# A nanobody against a pentapeptide repeat protein

A lone tryptophan sits in a loop of the binding site, beside strands lined with tyrosines, a phenylalanine and several acidic residues. The target is a pentapeptide repeat-containing protein from Bacteroidetes bacterium HGW-Bacteroidetes-6, and the binder is a nanobody (VHH).

Target sequence: MTTDFFSTITEAQNEGGSVNLSDKKFEDGSLENYQITDSYFERVEFFKMNFSAVAFVAVYFIDCQFIDCTFTDDCSFYKTEFHNCRLEKCRFNSGEFNKCEFYSIDFLINTCEKWSLDWSFFYSSDLRRNIFFDGSLKGTIFSECKMFGFKTERMSIDKDYLPKFDQIDMSEDGNSTDYGSSEEILSLICKID

Starting nanobody: EVQLVESGGGLVQAGGFLRLSCELRGSILSLYYVAWFRQAPGKEREFVAGMRRFTIYREFVKGRFTISRDNAKSTVYLQMSSLKPEDTAIYFCARTSDGFYELYLLEGDYWGRGTQVTVSS

Predicted starting complex, target first:
Amino acid sequence: MTTDFFSTITEAQNEGGSVNLSDKKFEDGSLENYQITDSYFERVEFFKMNFSAVAFVAVYFIDCQFIDCTFTDDCSFYKTEFHNCRLEKCRFNSGEFNKCEFYSIDFLINTCEKWSLDWSFFYSSDLRRNIFFDGSLKGTIFSECKMFGFKTERMSIDKDYLPKFDQIDMSEDGNSTDYGSSEEILSLICKID
Amino acid sequence: EVQLVESGGGLVQAGGFLRLSCELRGSILSLYYVAWFRQAPGKEREFVAGMRRFTIYREFVKGRFTISRDNAKSTVYLQMSSLKPEDTAIYFCARTSDGFYELYLLEGDYWGRGTQVTVSS
């Protein structure tokens, strides 16, 4: 019996509308035209879920996984935090991570089209083998990240708010401490000369 | 008025211990991310450790430094052990409500004045 995500979150809402969920698995479902605010998800697994026009505002994901999920129709994450999470083989189409913070996450083998990472912070995270088209990195900070195979095409660039790269490992195996400068990494990732 | 006051710095031999304190005056400590940064002579200020609901440590200090807090005293601590000469720096504490992004970009906003740590070989 497959647990419905919408029913679960609406039943779990407290008097303030916030949701605290833990130890749940959601598979082959969807959520559309919905906003989740001031909520906590701990050890929650999302497998093959489809999110369309969903907003996550001030949400905390702790030890969560998103595997093979799709985010479409201007999905947005705003001031949302991810701690020790895995986002793998997901498709992000037309939306954003805006002012989001990512701590010790695996963000692997994802395809992002028209997806913004503006004003977001990636810390001590594995970002290898991701593909970005027609996206944006305005003011985005990457620190202590692994970024081999982080490929971009047609990124929107704002020279007043260039992304910053600090201690980026570009090796395939993710075990190098021979870091390039922020300018070298910027040239490789954002193709700026 | 918000003030962050560091103390506990000093001179110590390699392999030694120090405990730094950061007193946050004028604010409820539990509402904020609080972080320690350090700046060696001639180098950029760098993140060391931070906390609010979770602790975050830079790789070069993992296993040697521990961040903790006492909400009743509005104080955050950095317990430093196995100190090395390369840990010599001025150590600063800082706070933010929005995570650590703003601390990377902002100088002098809700920062302490620092406390010197010197580790002799």
């Amino acid at each position: 019996m497959t647990t419905d995500f919408f029913s679960t979150i609406t039943e779990a809402q407290n008097e303030g509308g916030s949701v605290n969920l833990s130890d749940k698995k959601f598979e082959d479902g969807s959520l559309e035209n919905y906003q989740i605010t001031d909520s906590y998800f701990e050890r929650v697994e999302f497998f093959k879920m489809n999110f369309s026009a969903v907003a996550f505002v001030a949400v905390y994901f702790i030890d969560c996984q998103f595997i093979d999920c799709t985010f479409t129709d201007d999905c947005s994450f705003y001031k949302t935090e991810f701690h020790n999470c895995r986002l793998e083989k997901c498709r992000f189409n037309s939306g954003e991570f805006n002012k989001c913070e990512f701590y010790s996450i695996d963000f692997l083998i994802n395809t992002c089209e028209k997806w913004s990472l503006d004003w977001s912070f990636f810390y001590s995270s594995d970002l290898r083998r991701n593909i970005f088209f027609d996206g944006s990195l305005k003011g985005t900070i990457f620190s202590e990240c692994k970024m081999f195979g982080f490929k971009t095409e047609r990124m929107s660039i704002d020279k007043d708010y260039l992304p910053k790269f600090d201690q980026i490992d570009m090796s395939e195996d993710g075990n190098s401490t021979d870091y390039g400068s922020s300018e070298e990494i910027l040239s490789l990732i954002c193709k700026i000369d | 008025e918000v003030q962050l006051v560091e103390s506990g710095g000093g001179l110590v031999q390699a392999g030694g211990f120090l405990r730094l304190s950061c007193e946050l005056r004028g604010s409820i400590l539990s509402l904020y991310y609080v972080a320690w940064f350090r700046q060696a002579p001639g180098k950029e200020r760098e993140f060391v450790a931070g906390m609010r609901r979770f602790t975050i440590y830079r790789e070069f200090v993992k296993g040697r430094f521990t961040i903790s807090r006492d909400n009743a005293k509005s104080t955050v601590y950095l317990q430093m052990s196995s100190l090395k000469p390369e840990d010599t720096a001025i150590y600063f504490c800082a706070r933010t409500s929005d995570g650590f992004y703003e601390l990377y970009l902002l100088e002098g906003d809700y920062w302490g004045r620092g406390t010197q740590v010197t580790v002799s070989s």

All structures and changes in binding described here come from computation, and none has been measured. Numbering runs sequentially along each chain and follows no antibody scheme. Each trial swaps one or more binder residues in the parent sequence, meaning the best design so far, and is compared with that parent.

## CDR3 and the aromatic surface

Trial 1 makes the swap Y104S. Binder Y104 lies against target F121, I141 and S143 and forms hydrogen bonds with S143 and D166. The variant ranks far lower and has no reliable docked position. Serine keeps a hydroxyl but lacks the ring and its reach, so it probably cannot cover this patch.

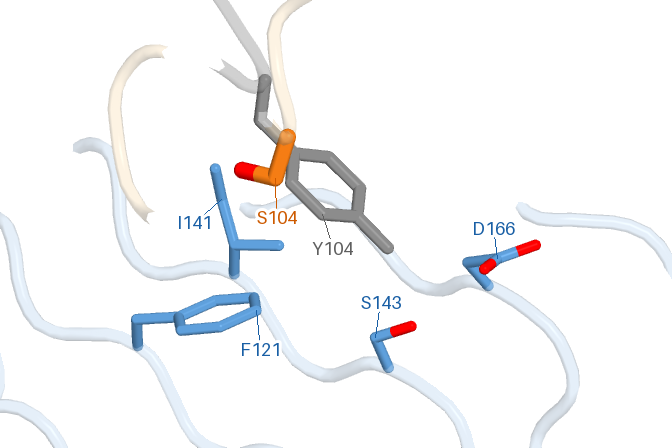
Y104S beside target F121, I141, S143 and D166, with the old side chain in gray, the new one in orange and target residues in blue. Only one of the repeated predictions is pictured each time, with dashes for its possible hydrogen bonds; the text counts only contacts that most of the models share.

Trial 2 tests F100R. The phenylalanine rests on target Y103, while its backbone forms a hydrogen bond with target E101. The predicted effect is strongly negative, and the complex can no longer be modelled with confidence. A flexible, charged side chain is likely a poor substitute for a ring against this aromatic surface.

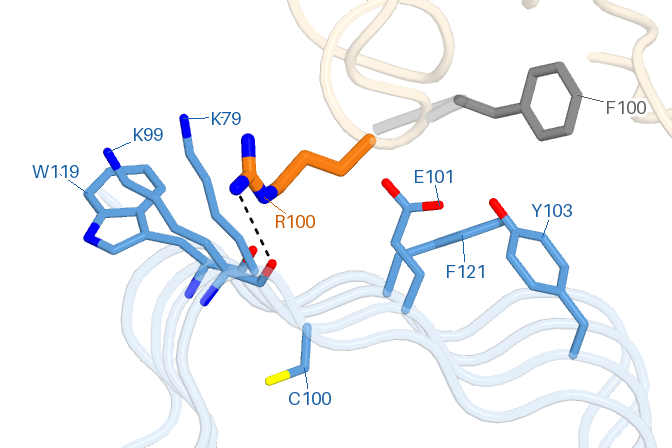
F100R with target K79, E101, Y103, W119 and F121.

Trial 3, G99E, replaces a glycine that only grazes target E101. The variant scores far below the parent, and its placement is uncertain. Glutamate may crowd a tight spot, repel target E101 or disfavor a loop shape that glycine allows.

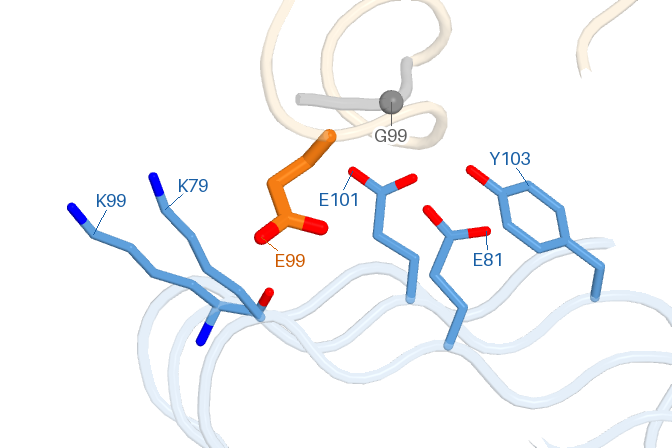
G99E, laid onto the parent's pose, with target K79, E81, K99, E101 and Y103.

Trial 4 introduces Y101R. The tyrosine contacts target W119, S120, F121, G139 and I141, and makes hydrogen bonds to the backbone of G139 and, through its own backbone, to target E101. The variant is expected to be a stronger binder and becomes the parent sequence. Arginine preserves both bonds and all the packing except that on G139, although binder D98 loses its salt bridge with target K79. Its long chain can lie along nonpolar groups, and its charge may suit this acidic target, but no new salt bridge accounts for the gain.

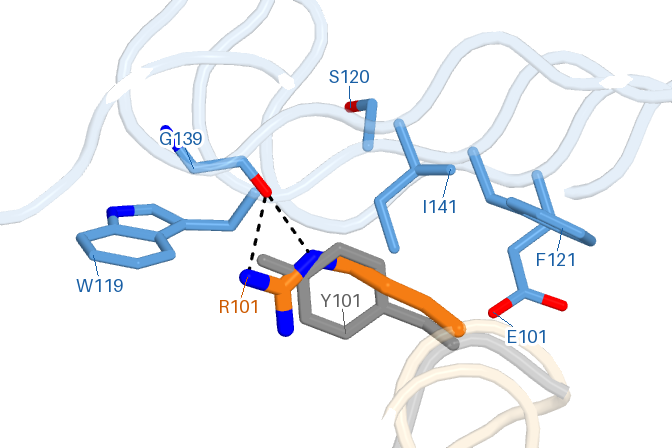
Y101R with target E101, W119, S120, F121, G139 and I141.

## CDR1, CDR2 and the neighboring CDR3 contacts

Trial 5 places Y33Q in CDR1, where the tyrosine forms a hydrogen bond with target E81. The swap is expected to hurt. Glutamine finds no lasting contact, and binder R101 slips off target S120. Binder R52 pairs with target E81 and binder R58 leans on target Y123, but these gains apparently do not replace a hydroxyl held in position by a rigid ring.

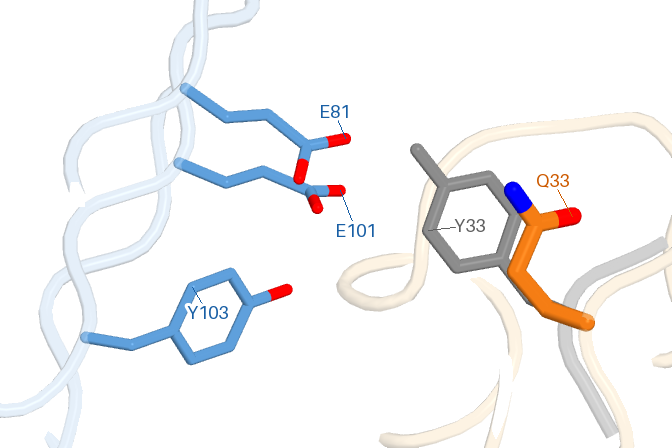
Y33Q with target E81, E101 and Y103.

Trial 6 is F100Y. In this parent, F100 touches target Y103 and F121 and keeps its backbone bond to target E101. The variant ranks lower. Tyrosine makes the same contacts, and the salt bridge from binder D98 to target K79 returns, so the contacts do not explain the decline.

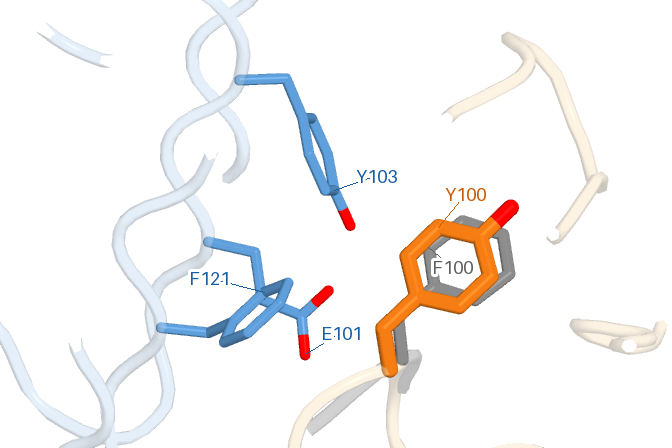
F100Y with target E101, Y103 and F121.

Trial 7 combines R53Q+Y57R+R58K in CDR2. R53 lies against target Y40 and Y60, the backbones of Y57 and R58 bond to target Y123, and R58 forms salt bridges with target E144 and D166. This design is expected to be a weaker binder. Q53 trades the packing for a hydrogen bond to Y40, R57 retains its backbone bond, and K58 keeps only the D166 bridge. Losing arginine's broad, flat tip at 53 or 58 could be responsible, but no swap is tested alone.

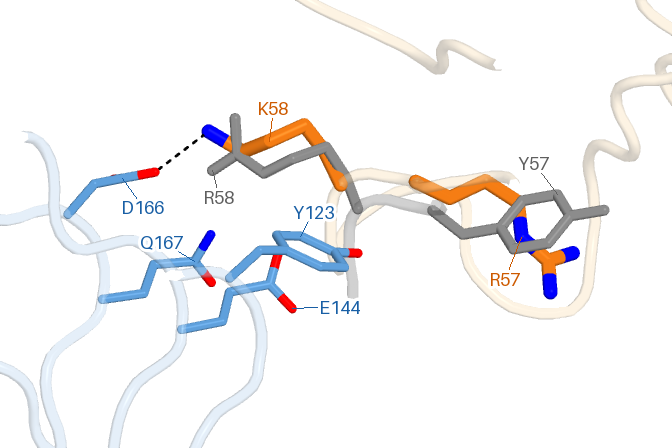
R58K and Y57R with target Y123, E144, D166 and Q167.

Trial 8 applies F54R+R58K+F100L. F54 sits on target I62 and H83, R58 engages target Y123, E144 and D166, and F100 contacts target E101, Y103 and F121. The combination scores far below the parent and yields no dependable binding pose. Removing two interface rings at once is a plausible cause, though their effects cannot be separated from each other or from R58K.

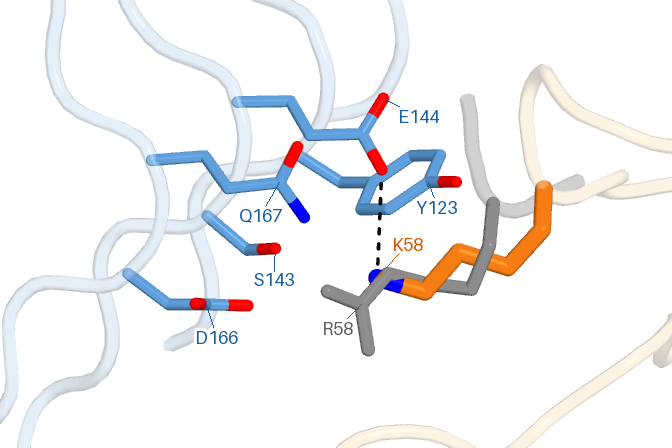
R58K with target Y123, S143, E144, D166 and Q167.

Trial 9, R52M, changes a CDR2 arginine that now only brushes target Y60. The predicted effect is negative. Methionine makes no persistent contact, while binder D98 regains target K79. So little direct contact is lost that the reason is unclear, although the arginine's charge near target E81 may be useful in this parent.

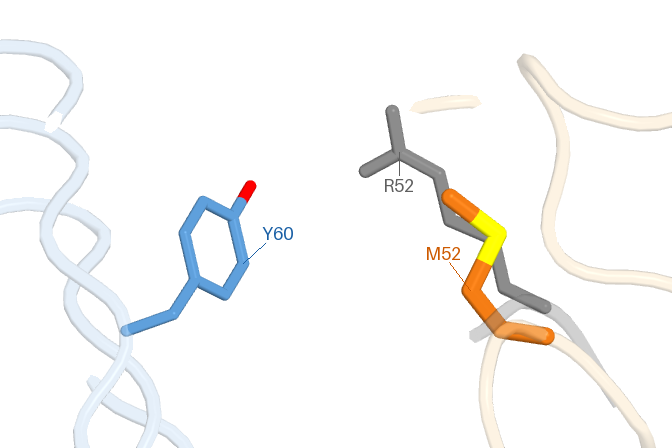
R52M with target Y60.

Trial 10 puts R52E at the same position, reversing the charge of the residue that skims target Y60. The variant ranks lower. The glutamate ends up close to target E81, and repulsion between them probably contributes, even as binder R58 gains packing on target Y123.

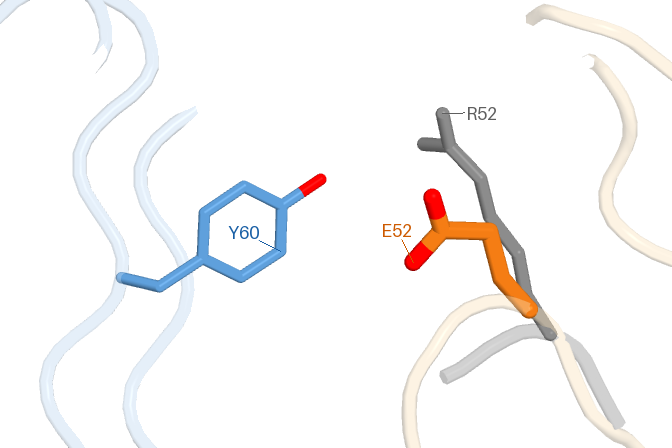
R52E with target Y60.

Trial 11 tests Y33A, removing the tyrosine that bonds to target E81. The design is expected to bind more weakly. Alanine makes no stable contact, and CDR2 rearranges: R52 pairs with target E81 and E101, F54 moves from target I62 to Y103, and R58 loses its backbone bond to target Y123 and its bridge to E144. Together with Y33Q, this suggests that the tyrosine both anchors E81 and helps position the adjacent loop.

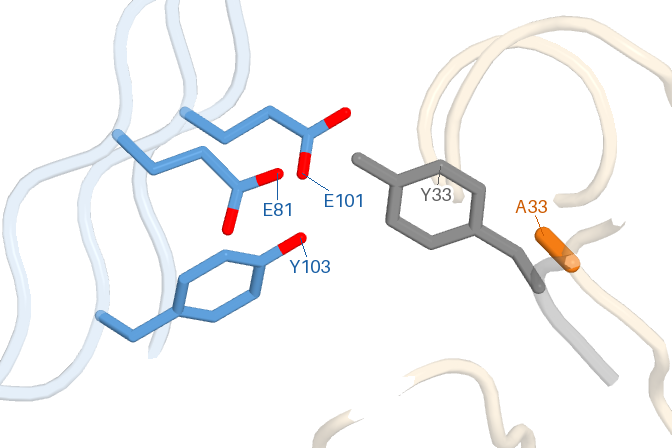
Y33A with target E81, E101 and Y103.

## CDR2 and CDR3 along the target's strands

Trial 12 joins Y57I+F100Y+G108A. Y57 bonds to target Y123 through its backbone, F100 contacts target E101, Y103 and F121, and G108 has no regular partner. The design scores above the parent, and all three swaps are carried forward.

I57 only just reaches target Y123, Y100 keeps the existing contacts, and A108 remains unengaged. Binder Y33 gains a hydrogen bond and packing with target E101, and F54 shifts from target I62 to Y103. Meanwhile, binder I56 leaves Y103 and R58 loses its backbone bond to Y123. The benefit may come from reseating the loops. F100Y ranks lower on its own, so the other swaps or the combination probably supply it.

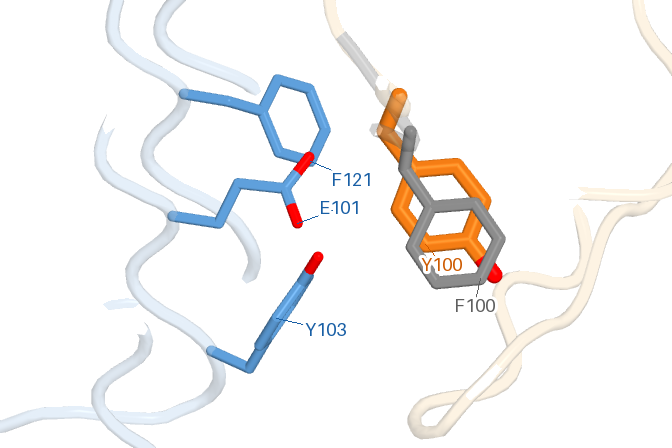
F100Y, one of the three swaps, with target E101, Y103 and F121.

Trial 13 makes G99D at the glycine lightly touching target E101. The swap is expected to hurt badly, and no trustworthy pose emerges. Aspartate fares like the longer glutamate, but because both are acidic, charge repulsion cannot be distinguished from crowding or backbone strain.

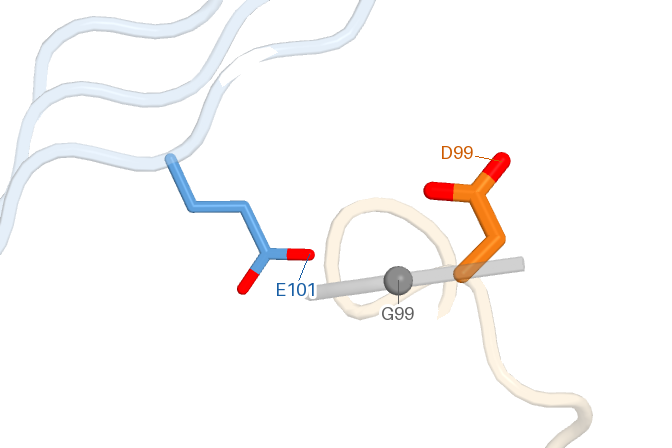
G99D with target E101.

Trial 14 introduces R52F+Y100F+Y104F. R52 now forms a salt bridge with target E81, and Y100 contacts target E101, Y103 and F121. Y104 lies on target F121, I141 and S143 and bonds to S143. The variant ranks about level with the parent, which is retained.

F52 has no steady partner, F100 keeps its packing without the backbone bond, and F104 rests on target F121 and Y123. Binder Y33 loses target E101 and F54 loses target Y123, but R53 takes over the E81 bridge, I56 regains target Y103, and the backbone of I57 bonds to Y123. Compensation by R53 may explain why losing R52 is tolerated here. Set beside Y104S, the result hints that the ring at 104 matters more than the hydroxyl.

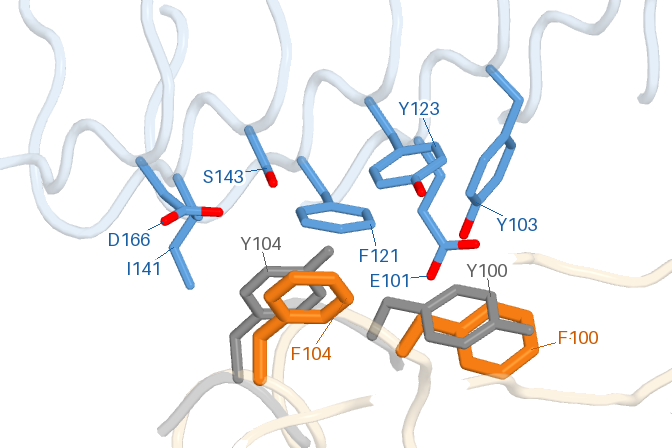
Y104F and Y100F with target E101, Y103, F121, Y123, I141, S143 and D166.

Trial 15, E102A, replaces a CDR3 glutamate with no lasting target contact. The predicted effect is positive, and the swap is kept. Alanine makes no steady contact either, but binder R52 gains a hydrogen bond to target Y60 and the backbone of binder R101 re-forms its bond to target E101, which binder Y33 releases. The effect is probably indirect, through less negative charge near an acidic surface or a change in loop shape.

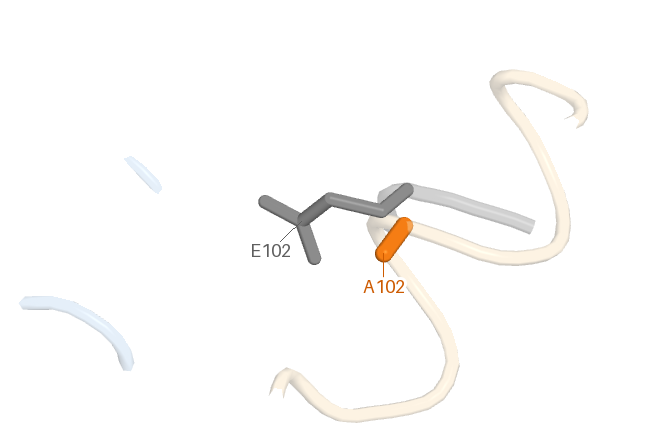
E102A, with no target residue close enough to be drawn.

## The whole interface

The best design carries Y57I+F100Y+Y101R+E102A+G108A. It ranks far higher than the starting nanobody, and its interface is predicted with confidence.

Final nanobody: EVQLVESGGGLVQAGGFLRLSCELRGSILSLYYVAWFRQAPGKEREFVAGMRRFTIIREFVKGRFTISRDNAKSTVYLQMSSLKPEDTAIYFCARTSDGYRALYLLEADYWGRGTQVTVSS

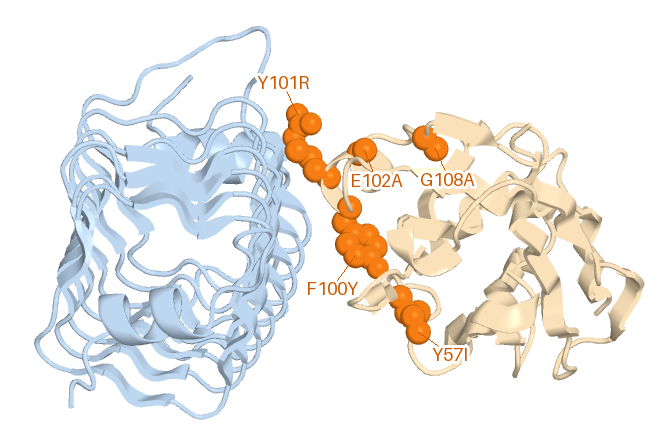
The final complex, with the target in pale blue, the binder in pale orange and the side chains that differ from the start as orange spheres.

The predictions favor a CDR3 that covers the target's nonpolar surface. Binder positions 100 and 104 call for aromatic rings, the first against target Y103 and F121 and the second against F121, I141 and S143. Arginine is preferred to tyrosine at binder 101, lying along target W119, F121 and I141 and bonding to the G139 backbone. Glycine at 99 and alanine at 102 suit the flanking positions.

Around this core, the models favor binder Y33 and R52 facing target E81. Binder R53 covers target Y40 and Y60, F54 and I56 lie against target Y103, F121 and Y123, and R58 pairs with target D166, though none of these four is tested singly.

The swaps to avoid, by prediction, are acids at binder 99 or 52, arginine at 100, serine at 104, and glutamine or alanine at 33. Overall, the target appears to want rings on its aromatic patch and positive charges or hydrogen bond donors toward its acidic residues.